# Paired mutations in an antibody Fv modelled against a thermonuclease

A single tryptophan stood out in the binding site on the thermonuclease of Roseibium sp. TrichSKD4, a surface otherwise built largely from the polar and aliphatic residues of helices and loops. The binder was an antibody Fv. Every structure and binding outcome described here came from computation, and none from measurement.

Target sequence: MYEYKAHVTSVYDADTITADIDLGFKAALKGVKLRLYSIDAPEMRGQEKEQGRISRDWLRERILGKDVFVRTYKDQTGKYGRWLAEIYPLDDQRQSYNAMLVAEGLAKPAFYT

Starting Fv: VH: EVQLQESGPSLVKPSQTLSLTCSVTGDTSTIIYWSWIRKFPGNKLEYMGYISLSGSTEYHPSLKSRISITRDTSKNQHYLQLSSVTTEDTATYYCANGGYKYWGEGTLVTVSA VL: DIVLTQSPATLSVTPGDSVSLSCRASQSVFKYLHWYQQKSHESPRLLIKYASVLESGIPSRFSGSGSGTDFTLSINSVETEDFGMYFCQQLAVDPTTFGGGTKLEIK

Folding the sequences together gives this model.
């Protein structure tokens, strides 16, 4: 598990974002697609589209174009090779945006059991 | 800020259908579903079910055969119907948002012959 | 369903005392646990979300801790307005469930 400062460049929905990850020494990994770990947001298509937009816009208002702290979980699912992340406000790492979405009723926990 | 208010009959006879209204006012722009919860004598709280913006519902398995939650978007109202009630359904009934931050004042419904 | 066991059932204290209330889950709920206060004839009031995060407008004498199965709500220097019922709720596994409550009463 690794931790990085990152700059959020897009929010596709409330559990999928793109960010530029700061590796230190003025090096960055650009355009990394991350899925928010342990949550399931409403779909951006179909019957859940309006709920999905509300959850996405909530997250967008708080992180888009801003710096966040990112904790990554490499190959947590192993399926399709996607990287999983918890994302945090830079100034308060006691509660993730992942957890805030659940607490606000904008996403549900998504665990295997 | 959001305000919720339950309304409906305070006395229902056994075997009848309990029907309640939740009226919502205020800024609901970040709310994607609404829940019903009841509190029995003896201070036991039970989640009953929810309804989403699209009208999708999910019910507690123990109530699934006799509960119905519906909505009227033009009135900003959500409705609870619980059929075939018994004295064991005597409780204070609350509506709340999906994050459980906003709760109605509650309404006591007594089921008695 | 996940069972939440709250203890003690009743806690009698004098204003100014510091207290801790326990909530134990029958299986891990990670940190998806909320704490509520409910006074007589009122609706539940959210105090603590995600096990430890204080809800806006709640006095700082309230705090929460724990993860997994064991959780604690602490009140530092109880005030007269704090007497009432306290409930925990888990949101990790459907259906969401509540604890049986702890009554905080004046000694």
């Amino acid at each position: 598990m690794y931790e990085y400062k990152a700059h959020v460049t897009s929010v596709y929905d409330a559990d999928t974002i793109t960010a530029d990850i700061d590796l230190g020494f003025k090096a960055a990994l650009k355009g990394v697609k991350l899925r928010l770990y342990s949550i399931d947001a409403p779909e951006m298509r179909g019957q859940e589209k309006e709920q999905g937009r509300i959850s996405r816009d909530w997250l967008r208002e708080r992180i888009l174009g801003k710096d966040v702290f990112v904790r990554t979980y490499k190959d947590q699912t192993g399926k399709y090779g996607r990287w999983l992340a918890e994302i945090y406000p830079l100034d308060d790492q006691r509660q993730s945006y992942n957890a805030m979405l659940v607490a606000e009723g904008l996403a549900k926990p998504a665990f295997y059991t | 800020e959001v305000q919720l208010q339950e309304s409906g009959p305070s006395l229902v006879k056994p075997s009848q259908t309990l029907s309640l209204t939740c009226s919502v006012t205020g800024d609901t722009s970040t709310i994607i579903y609404w829940s019903w919860i009841r509190k029995f004598p003896g201070n036991k709280l039970e989640y009953m079910g929810y309804i989403s913006l699209s009208g999708s519902t999910e019910y507690h398995p123990s109530l699934k055969s006799r509960i119905s939650i519906t909505r009227d978007t033009s009135k900003n109202q959500h409705y609870l119907q619980l059929s075939s009630v018994t004295t064991e359904d005597t409780a204070t009934y609350y509506c709340a948002n999906g994050g459980y931050k906003y709760w109605g004042e509650g309404t006591l419904v007594t089921v008695s012959a | 369903d996940i069972v939440l066991t709250q203890s003690p059932a009743t806690l009698s204290v004098t204003p100014g005392d510091s207290v801790s209330l326990s909530c134990r889950a029958s299986q891990s709920v990670f940190k998806y646990l909320h704490w509520y206060q409910q006074k007589s004839h009122e609706s539940p009031r959210l105090l603590i979300k995600y096990a430890s995060v204080l809800e806006s407008g709640i006095p700082s004498r309230f705090s929460g801790s724990g993860s997994g199965t064991d959780f604690t709500l602490s009140i530092n220097s109880v005030e007269t307005e704090d007497f009432g019922m306290y409930f925990c709720q888990q949101l990790a596994v459907d259906p969401t469930t509540f604890g049986g409550g702890t009554k905080l009463e004046i000694k």

Numbering runs sequentially along each chain and follows no antibody scheme. Fv residues are marked VH or VL, and unmarked residues belong to the target. Each mutant was made from, and compared with, the best design so far, called the parent.

## 1. VH Thr30Asn and VH Ser54Asn

The mutant carrying VH Thr30Asn and VH Ser54Asn was predicted to bind far less well than the parent. VH Thr30, in CDR-H1, had grazed Ile54, Trp58 and Leu106, while VH Ser54, in CDR-H2, had rested against Gln47 and hydrogen-bonded to Gln51. The mutant could not be placed reliably on the target, so neither amide could be singled out.

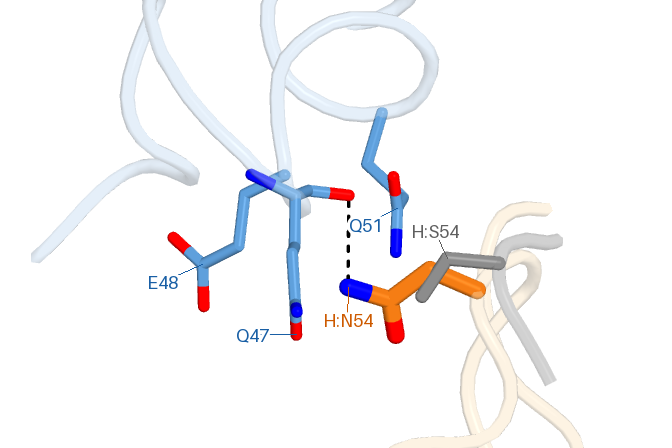
VH Ser54Asn near Gln47, Glu48 and Gln51, with the old side chain gray, the new one orange and target residues blue. Only one of the repeated predictions is pictured each time, with dashes for its possible hydrogen bonds; the text counts only contacts that most of the models share.

## 2. VH Ile31Val and VH Ser56Gly

In the model, VH Ile31Val with VH Ser56Gly appeared to leave the Fv no better or worse at binding. The original residues had only brushed Ile54 and Gln47, respectively, and their smaller replacements made no lasting contact. Both side chains therefore seemed dispensable. A salt bridge appeared between VL Asp94 and Lys108, but the parent was retained.

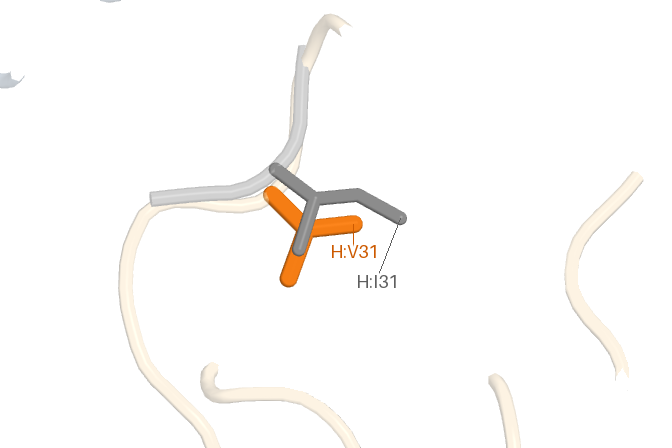
VH Ile31Val, with no target residue close enough to be drawn.

## 3. VH Ile32Trp and VL Tyr50Ala

VH Ile32Trp with VL Tyr50Ala was predicted to disfavor complex formation. VH Ile32 had nestled among Pro42, Gln51, Ile54, Gly105 and Leu106. The tryptophan kept Pro42 and Gln51 but otherwise met Ala41, Glu48, Ala107 and Lys108. VL Ala50, in CDR-L2, exchanged the tyrosine's packing on Gln95 and Ala99 for a backbone hydrogen bond to Gln95.

The Fv shifted, and although VL Ser52 gained a hydrogen bond to Gln95, VH Ser52 and VH Ser54 lost theirs to Gln51, and VL His34 left Ala103. The indole may have fitted the isoleucine's niche poorly.

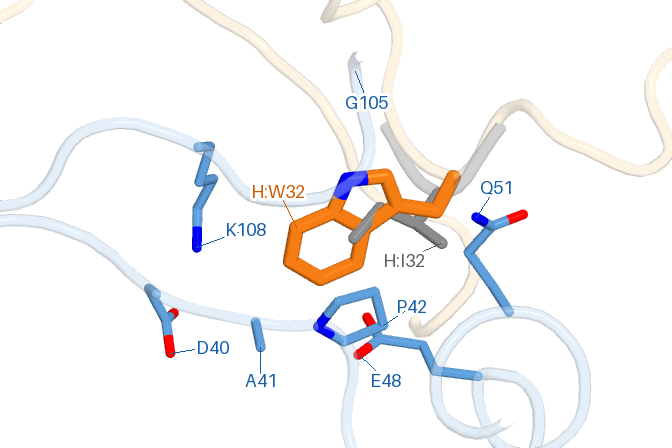
VH Ile32Trp near Ala41, Pro42, Glu48, Gln51 and Lys108, with the parent laid onto the new pose.

## 4. VH Tyr33Met and VH Gly99Asp

For predicted binding, VH Tyr33Met with VH Gly99Asp was highly detrimental, and no dependable complex emerged. VH Tyr33 had lain against Lys108, and VH Gly99, in CDR-H3, had skimmed Ala103, Glu104 and Gly105. An aspartate there would add bulk and negative charge near Glu104, a plausible but unisolated cause.

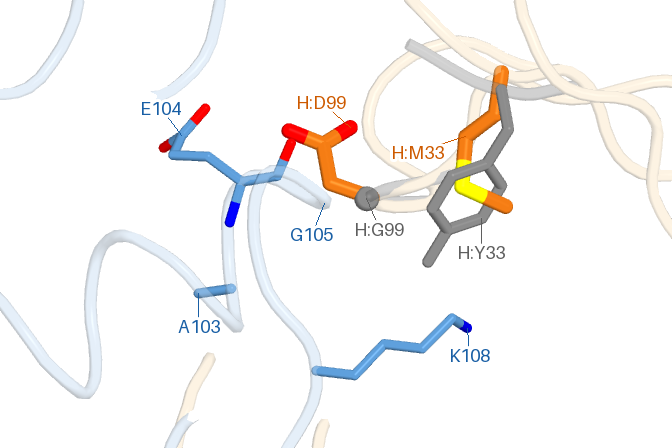
VH Tyr33Met and VH Gly99Asp near Ala103, Glu104, Gly105 and Lys108, with the mutant laid onto the parent's pose.

## 5. VL Phe30Tyr and VL Ala92Val

With VL Phe30Tyr and VL Ala92Val, the modelled interaction was strengthened. The ring at VL position 30, in CDR-L1, packed on Phe111 before and after. In CDR-L3, VL Ala92 had hardly reached Pro109 and Phe111, whereas the valine sat against Phe111. Its extra methyl groups may have improved nonpolar packing, though the hydroxyl could also have contributed. This mutant became the parent.

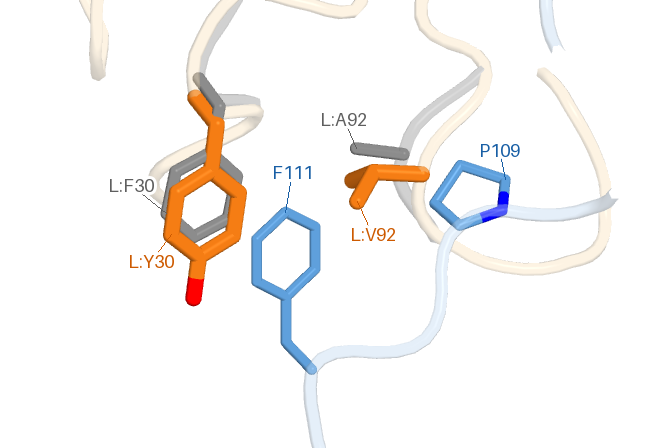
VL Ala92Val and VL Phe30Tyr beside Pro109 and Phe111.

## 6. VH Glu58Ala and VL Val53Asp

In predicted binding, the mutant with VH Glu58Ala and VL Val53Asp underperformed the parent. VH position 58 made no persistent contact in either form. VL Val53 had leaned on Arg94 and Gln95, but the aspartate kept only Gln95 and formed no salt bridge with the arginine. Lost packing or the removed glutamate's charge could each have mattered.

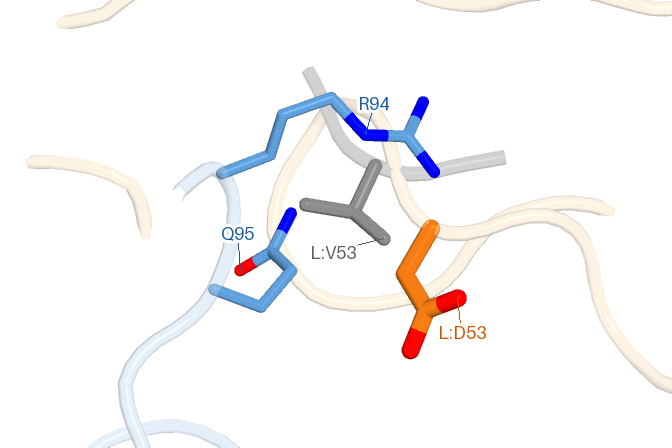
VL Val53Asp beside Arg94 and Gln95.

## 7. VH Ile32His and VH Tyr33Gln

In the model, VH Ile32His with VH Tyr33Gln appeared to leave the Fv much worse at binding, without a credible pose. VH Ile32 had contacted Gln51, Ile54, Gly105 and Leu106, while VH Tyr33 only skirted Gly105 and Lys108 in this parent. A polar imidazole probably suited the isoleucine's largely nonpolar surroundings badly, although the glutamine was not tested separately.

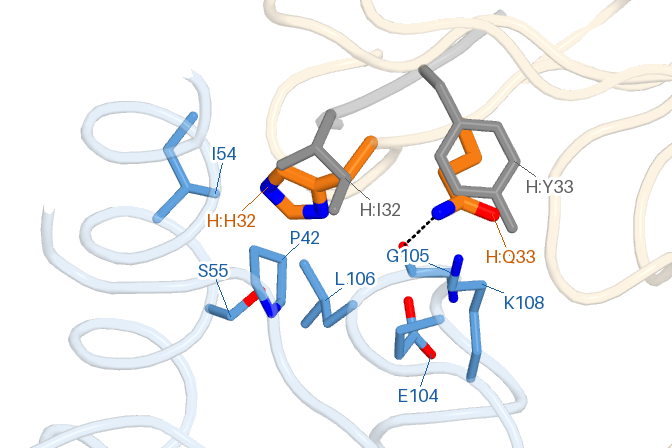
VH Ile32His and VH Tyr33Gln near Pro42, Ile54, Gly105, Leu106 and Lys108.

## 8. VH Thr30Asp and VH Gly98Ala

VH Thr30Asp with VH Gly98Ala was predicted to disfavor complex formation strongly. VH Thr30 had packed on Trp58, and VH Gly98 had lightly touched Gly105. The mutant's placement was too uncertain to assign contacts. A charge beside the indole, or a methyl group where two glycines approached, may have been unwelcome.

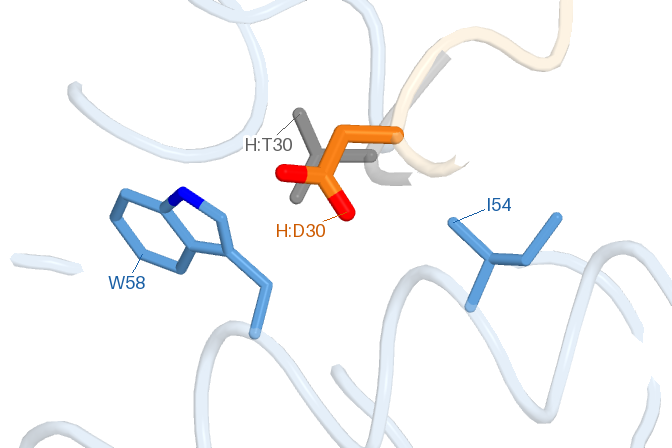
VH Thr30Asp beside Ile54 and Trp58.

## 9. VL Val29Ile and VL Tyr30Glu

As far as computed binding went, VL Val29Ile with VL Tyr30Glu was neutral. VL position 29 had no stable target contact with either residue. VL Glu30 lay against Phe111 as the tyrosine had, suggesting that this position did not require an aromatic ring. The parent was retained.

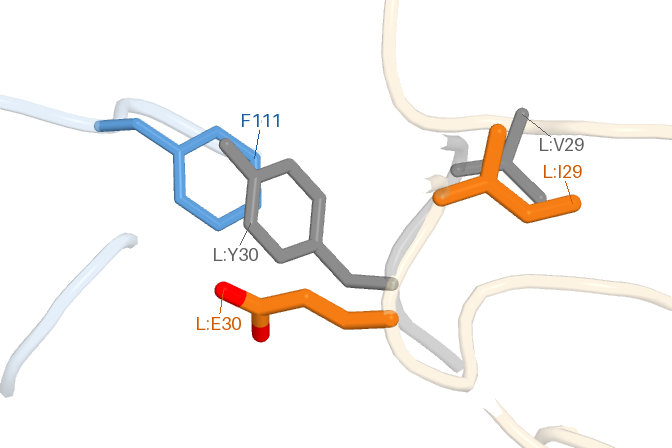
VL Tyr30Glu and VL Val29Ile, with Phe111.

## 10. VH Ser54Arg and VH Gly98Lys

With VH Ser54Arg and VH Gly98Lys, the predicted interaction was greatly weakened, and no trustworthy pose remained. Long, positively charged side chains had replaced a serine hydrogen-bonded to Gln51 and a glycine just reaching Gly105. Both replacements of VH Gly98 thus accompanied a large loss, consistent with a need for glycine's small size or flexible backbone, though neither was made alone.

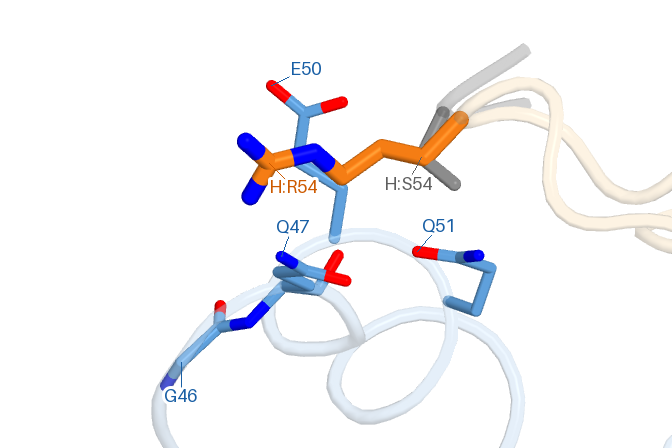
VH Ser54Arg near Gly46, Gln47, Glu50 and Gln51.

## 11. VL Tyr32Trp and VL Val53Phe

The mutant with VL Tyr32Trp and VL Val53Phe was predicted to fall far short of the parent in binding. VL Tyr32 had fitted against Val102, Pro109 and Phe111, and VL Val53 against Arg94 and Gln95. Either enlargement might have crowded an already occupied spot, but no reliable complex was available to show which.

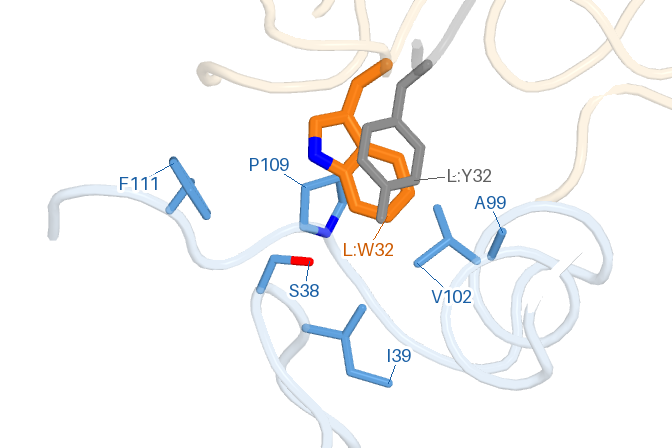
VL Tyr32Trp near Ser38, Ile39, Ala99, Val102, Pro109 and Phe111.

## 12. VL Lys31Arg and VL Tyr50Ile

In the model, VL Lys31Arg with VL Tyr50Ile appeared to leave the Fv better at binding. VL Lys31 had made no consistent contact, whereas the arginine hydrogen-bonded to Gln95. VL Ile50 retained the tyrosine's packing on Gln95 and Ala99, added Ala103 and formed a backbone hydrogen bond to Gln95. A branched aliphatic side chain may have suited the alanine-bearing helix face, with the guanidinium helping alongside. Both mutations were carried forward.

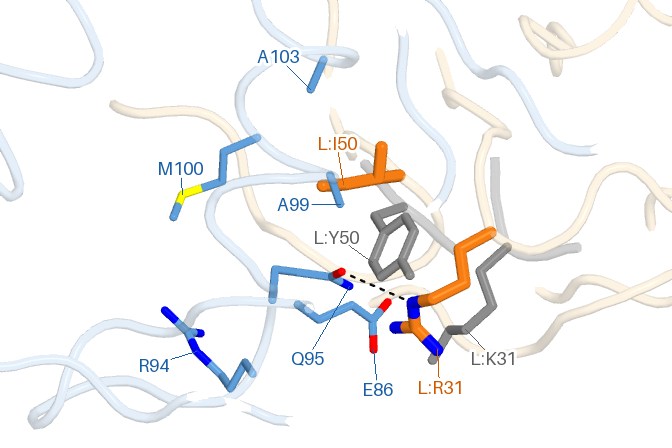
VL Tyr50Ile and VL Lys31Arg near Glu86, Gln95, Ala99, Met100 and Ala103.

## 13. VH Ser54His and VL Ile50Gly

VH Ser54His with VL Ile50Gly was predicted to disfavor complex formation. VH Ser54 only brushed Gln47 and Gln51 in this parent, whereas the histidine packed on both and made side-chain and backbone hydrogen bonds to Gln51. VL Gly50, however, gave up Ala99, Ala103 and the bond to Gln95, which it now scarcely touched. VL Val92 also left Phe111. These VL losses apparently outweighed any benefit from the histidine.

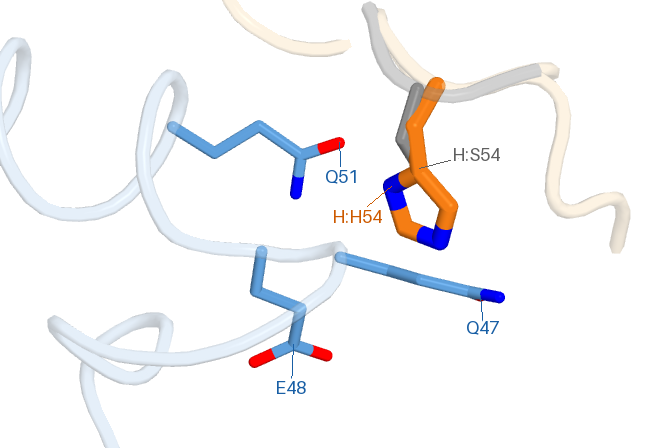
VH Ser54His near Gln47, Glu48 and Gln51.

## 14. VH Thr30Ser and VL Tyr32Phe

For predicted binding, VH Thr30Ser with VL Tyr32Phe was neutral. The serine kept the threonine's slight contact with Ile54 and Leu106, though not Trp58. VL Phe32 reproduced the tyrosine's packing on Ala99, Val102, Pro109 and Phe111, implying that the ring mattered more than its hydroxyl. The parent was unchanged.

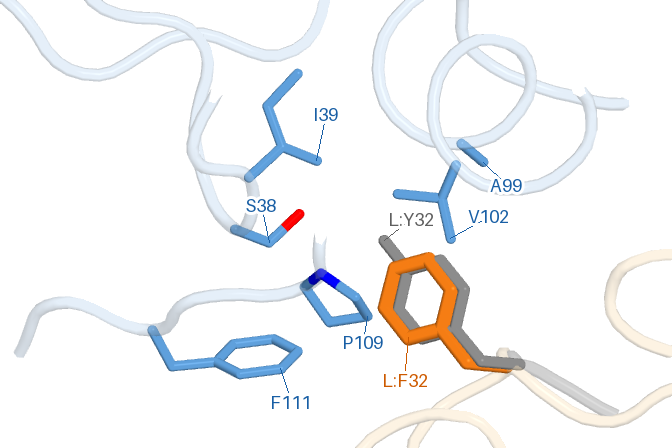
VL Tyr32Phe among Ser38, Ala99, Val102, Pro109 and Phe111.

## 15. VH Ile32Phe and VL Arg31Ser

With VH Ile32Phe and VL Arg31Ser, the modelled interaction was weakened. The phenylalanine kept Gln51, Ile54 and Leu106 but traded Gly105 for Pro42, while the serine preserved the arginine's hydrogen bond to Gln95. New hydrogen bonds joined VH Tyr50 to Lys108 and VL Tyr32 to Ser38. Meanwhile, VH Ser52 lost its bond to Gln51, VH Leu53 left Glu50, and VL Val92 left Pro109. The ring may have unsettled the fit, although removing the arginine could also have been costly.

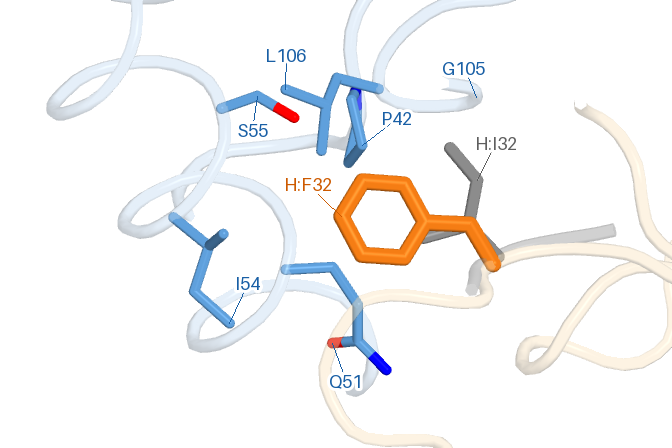
VH Ile32Phe near Pro42, Gln51, Ile54, Gly105 and Leu106, with the parent laid onto the new pose.

## 16. VH Tyr33Lys and VL Tyr30Asp

In predicted binding, the mutant with VH Tyr33Lys and VL Tyr30Asp outperformed the parent. The tyrosines had packed on Lys108 and Phe111, respectively, yet VH Lys33 merely grazed Gly105 and Lys108, and VL Asp30 only brushed Tyr112. VH Ser52 also lost its hydrogen bond to Gln51. These changes did not explain the gain, which may have come from VL Arg31 newly forming a salt bridge with Glu86 and packing on Ala99. This mutant became the parent.

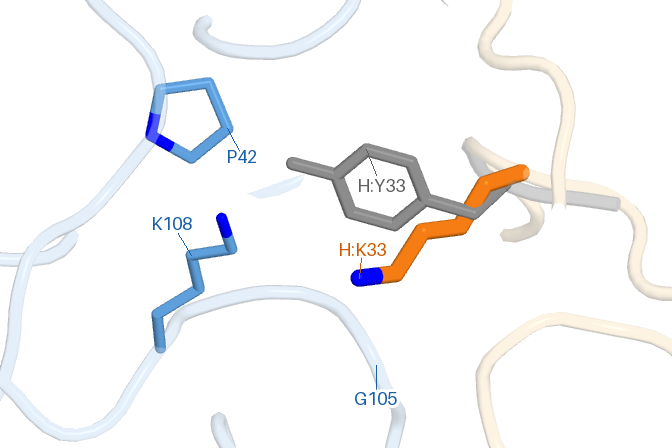
VH Tyr33Lys near Pro42, Gly105 and Lys108.

## 17. VH Lys101Phe and VL Tyr32Phe

In the model, VH Lys101Phe with VL Tyr32Phe appeared to leave the Fv worse at binding. VH Lys101, in CDR-H3, had no regular partner, whereas the phenylalanine pressed against Glu104. VL Phe32 kept Ala99, Val102 and Pro109 and added Phe111, but VH Ile32 lost Gly105. Because VL Tyr32Phe had been tolerated in an earlier background, the likelier cause was replacing a positive charge with a nonpolar ring near the acidic Glu104.

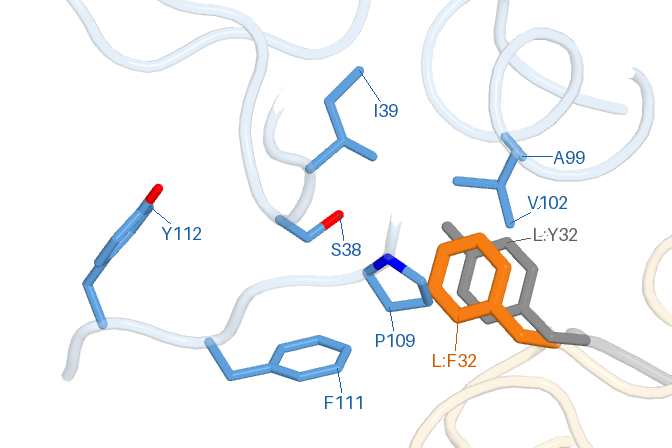
VL Tyr32Phe among Ala99, Val102, Pro109, Phe111 and Tyr112.

## 18. VH Ile32Val and VL Tyr32Glu

VH Ile32Val with VL Tyr32Glu was predicted to disfavor complex formation severely, leaving no convincing pose. The valine shortened the side chain that had met Gln51, Ile54, Gly105 and Leu106. The glutamate put a charge where a ring had covered the nonpolar Ala99, Val102 and Pro109. Either change could have undermined hydrophobic packing.

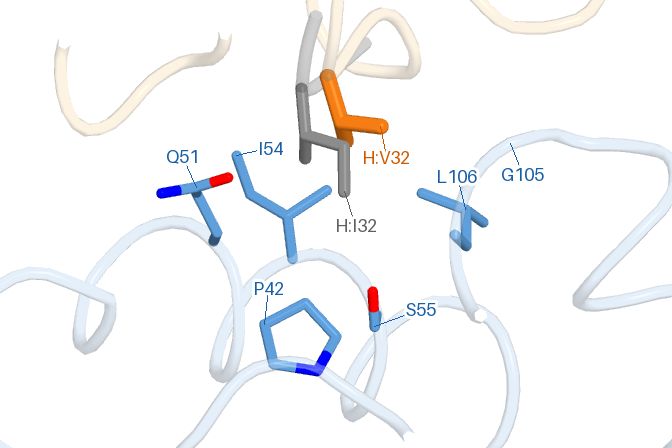
VH Ile32Val near Gln51, Ile54, Gly105 and Leu106, with the mutant laid onto the parent's pose.

## The resulting design and the target's preferences

Mutant 16 was the best overall, differing from the start by VH Tyr33Lys and by VL Phe30Asp, Lys31Arg, Tyr50Ile and Ala92Val. It was predicted to bind far better than the starting Fv, although its modelled interface was only moderately certain.

Final Fv: VH: EVQLQESGPSLVKPSQTLSLTCSVTGDTSTIIKWSWIRKFPGNKLEYMGYISLSGSTEYHPSLKSRISITRDTSKNQHYLQLSSVTTEDTATYYCANGGYKYWGEGTLVTVSA VL: DIVLTQSPATLSVTPGDSVSLSCRASQSVDRYLHWYQQKSHESPRLLIKIASVLESGIPSRFSGSGSGTDFTLSINSVETEDFGMYFCQQLVVDPTTFGGGTKLEIK

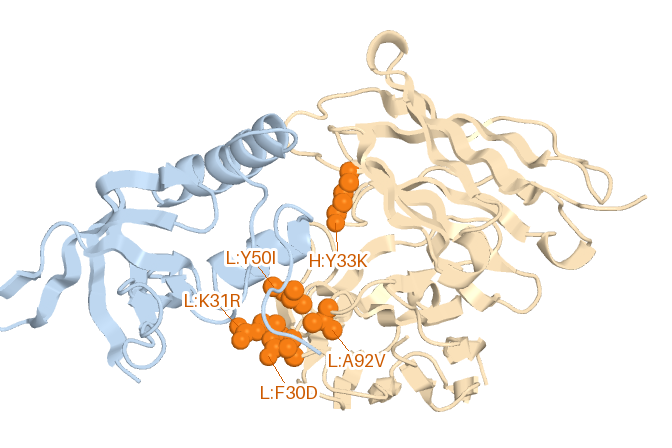
The final complex, with the target pale blue, the Fv pale orange and side chains that differ from the start as orange spheres.

The predictions favored compact nonpolar side chains at the core of the interface. VH Ile32 suited the niche by Ile54, Gly105 and Leu106, and every mutant replacing it scored below its parent. VL position 32 favored a six-membered ring over Ala99, Val102 and Pro109, with tyrosine retained. VL Ile50 covered Ala99, Met100 and Ala103, flanked by VL His34 on Ala103 and VL Val53 on Gln95, while VL Val92 met Pro109.

Around this core, the models favored complementary charges and hydrogen bonds. Salt bridges joined VL Arg31 to Glu86, framework residue VL Lys49 to Glu104, and VH Glu58 to Lys108. VL Ser52 and the VL Ile50 backbone bonded to Gln95, and VH Ser54 bonded to Gln51, beside VH Leu53 on Glu50 and Gln51. Neither VL position 30 nor VH position 33 needed a ring.

Because the mutations came in pairs, the warnings remained inferences. The predictions argued against adding side chains at VH Gly98 or VH Gly99, shrinking VL position 50 to alanine or glycine, placing tryptophan or glutamate at VL position 32, replacing VH Ile32, or trading VH Lys101 for a nonpolar ring beside Glu104.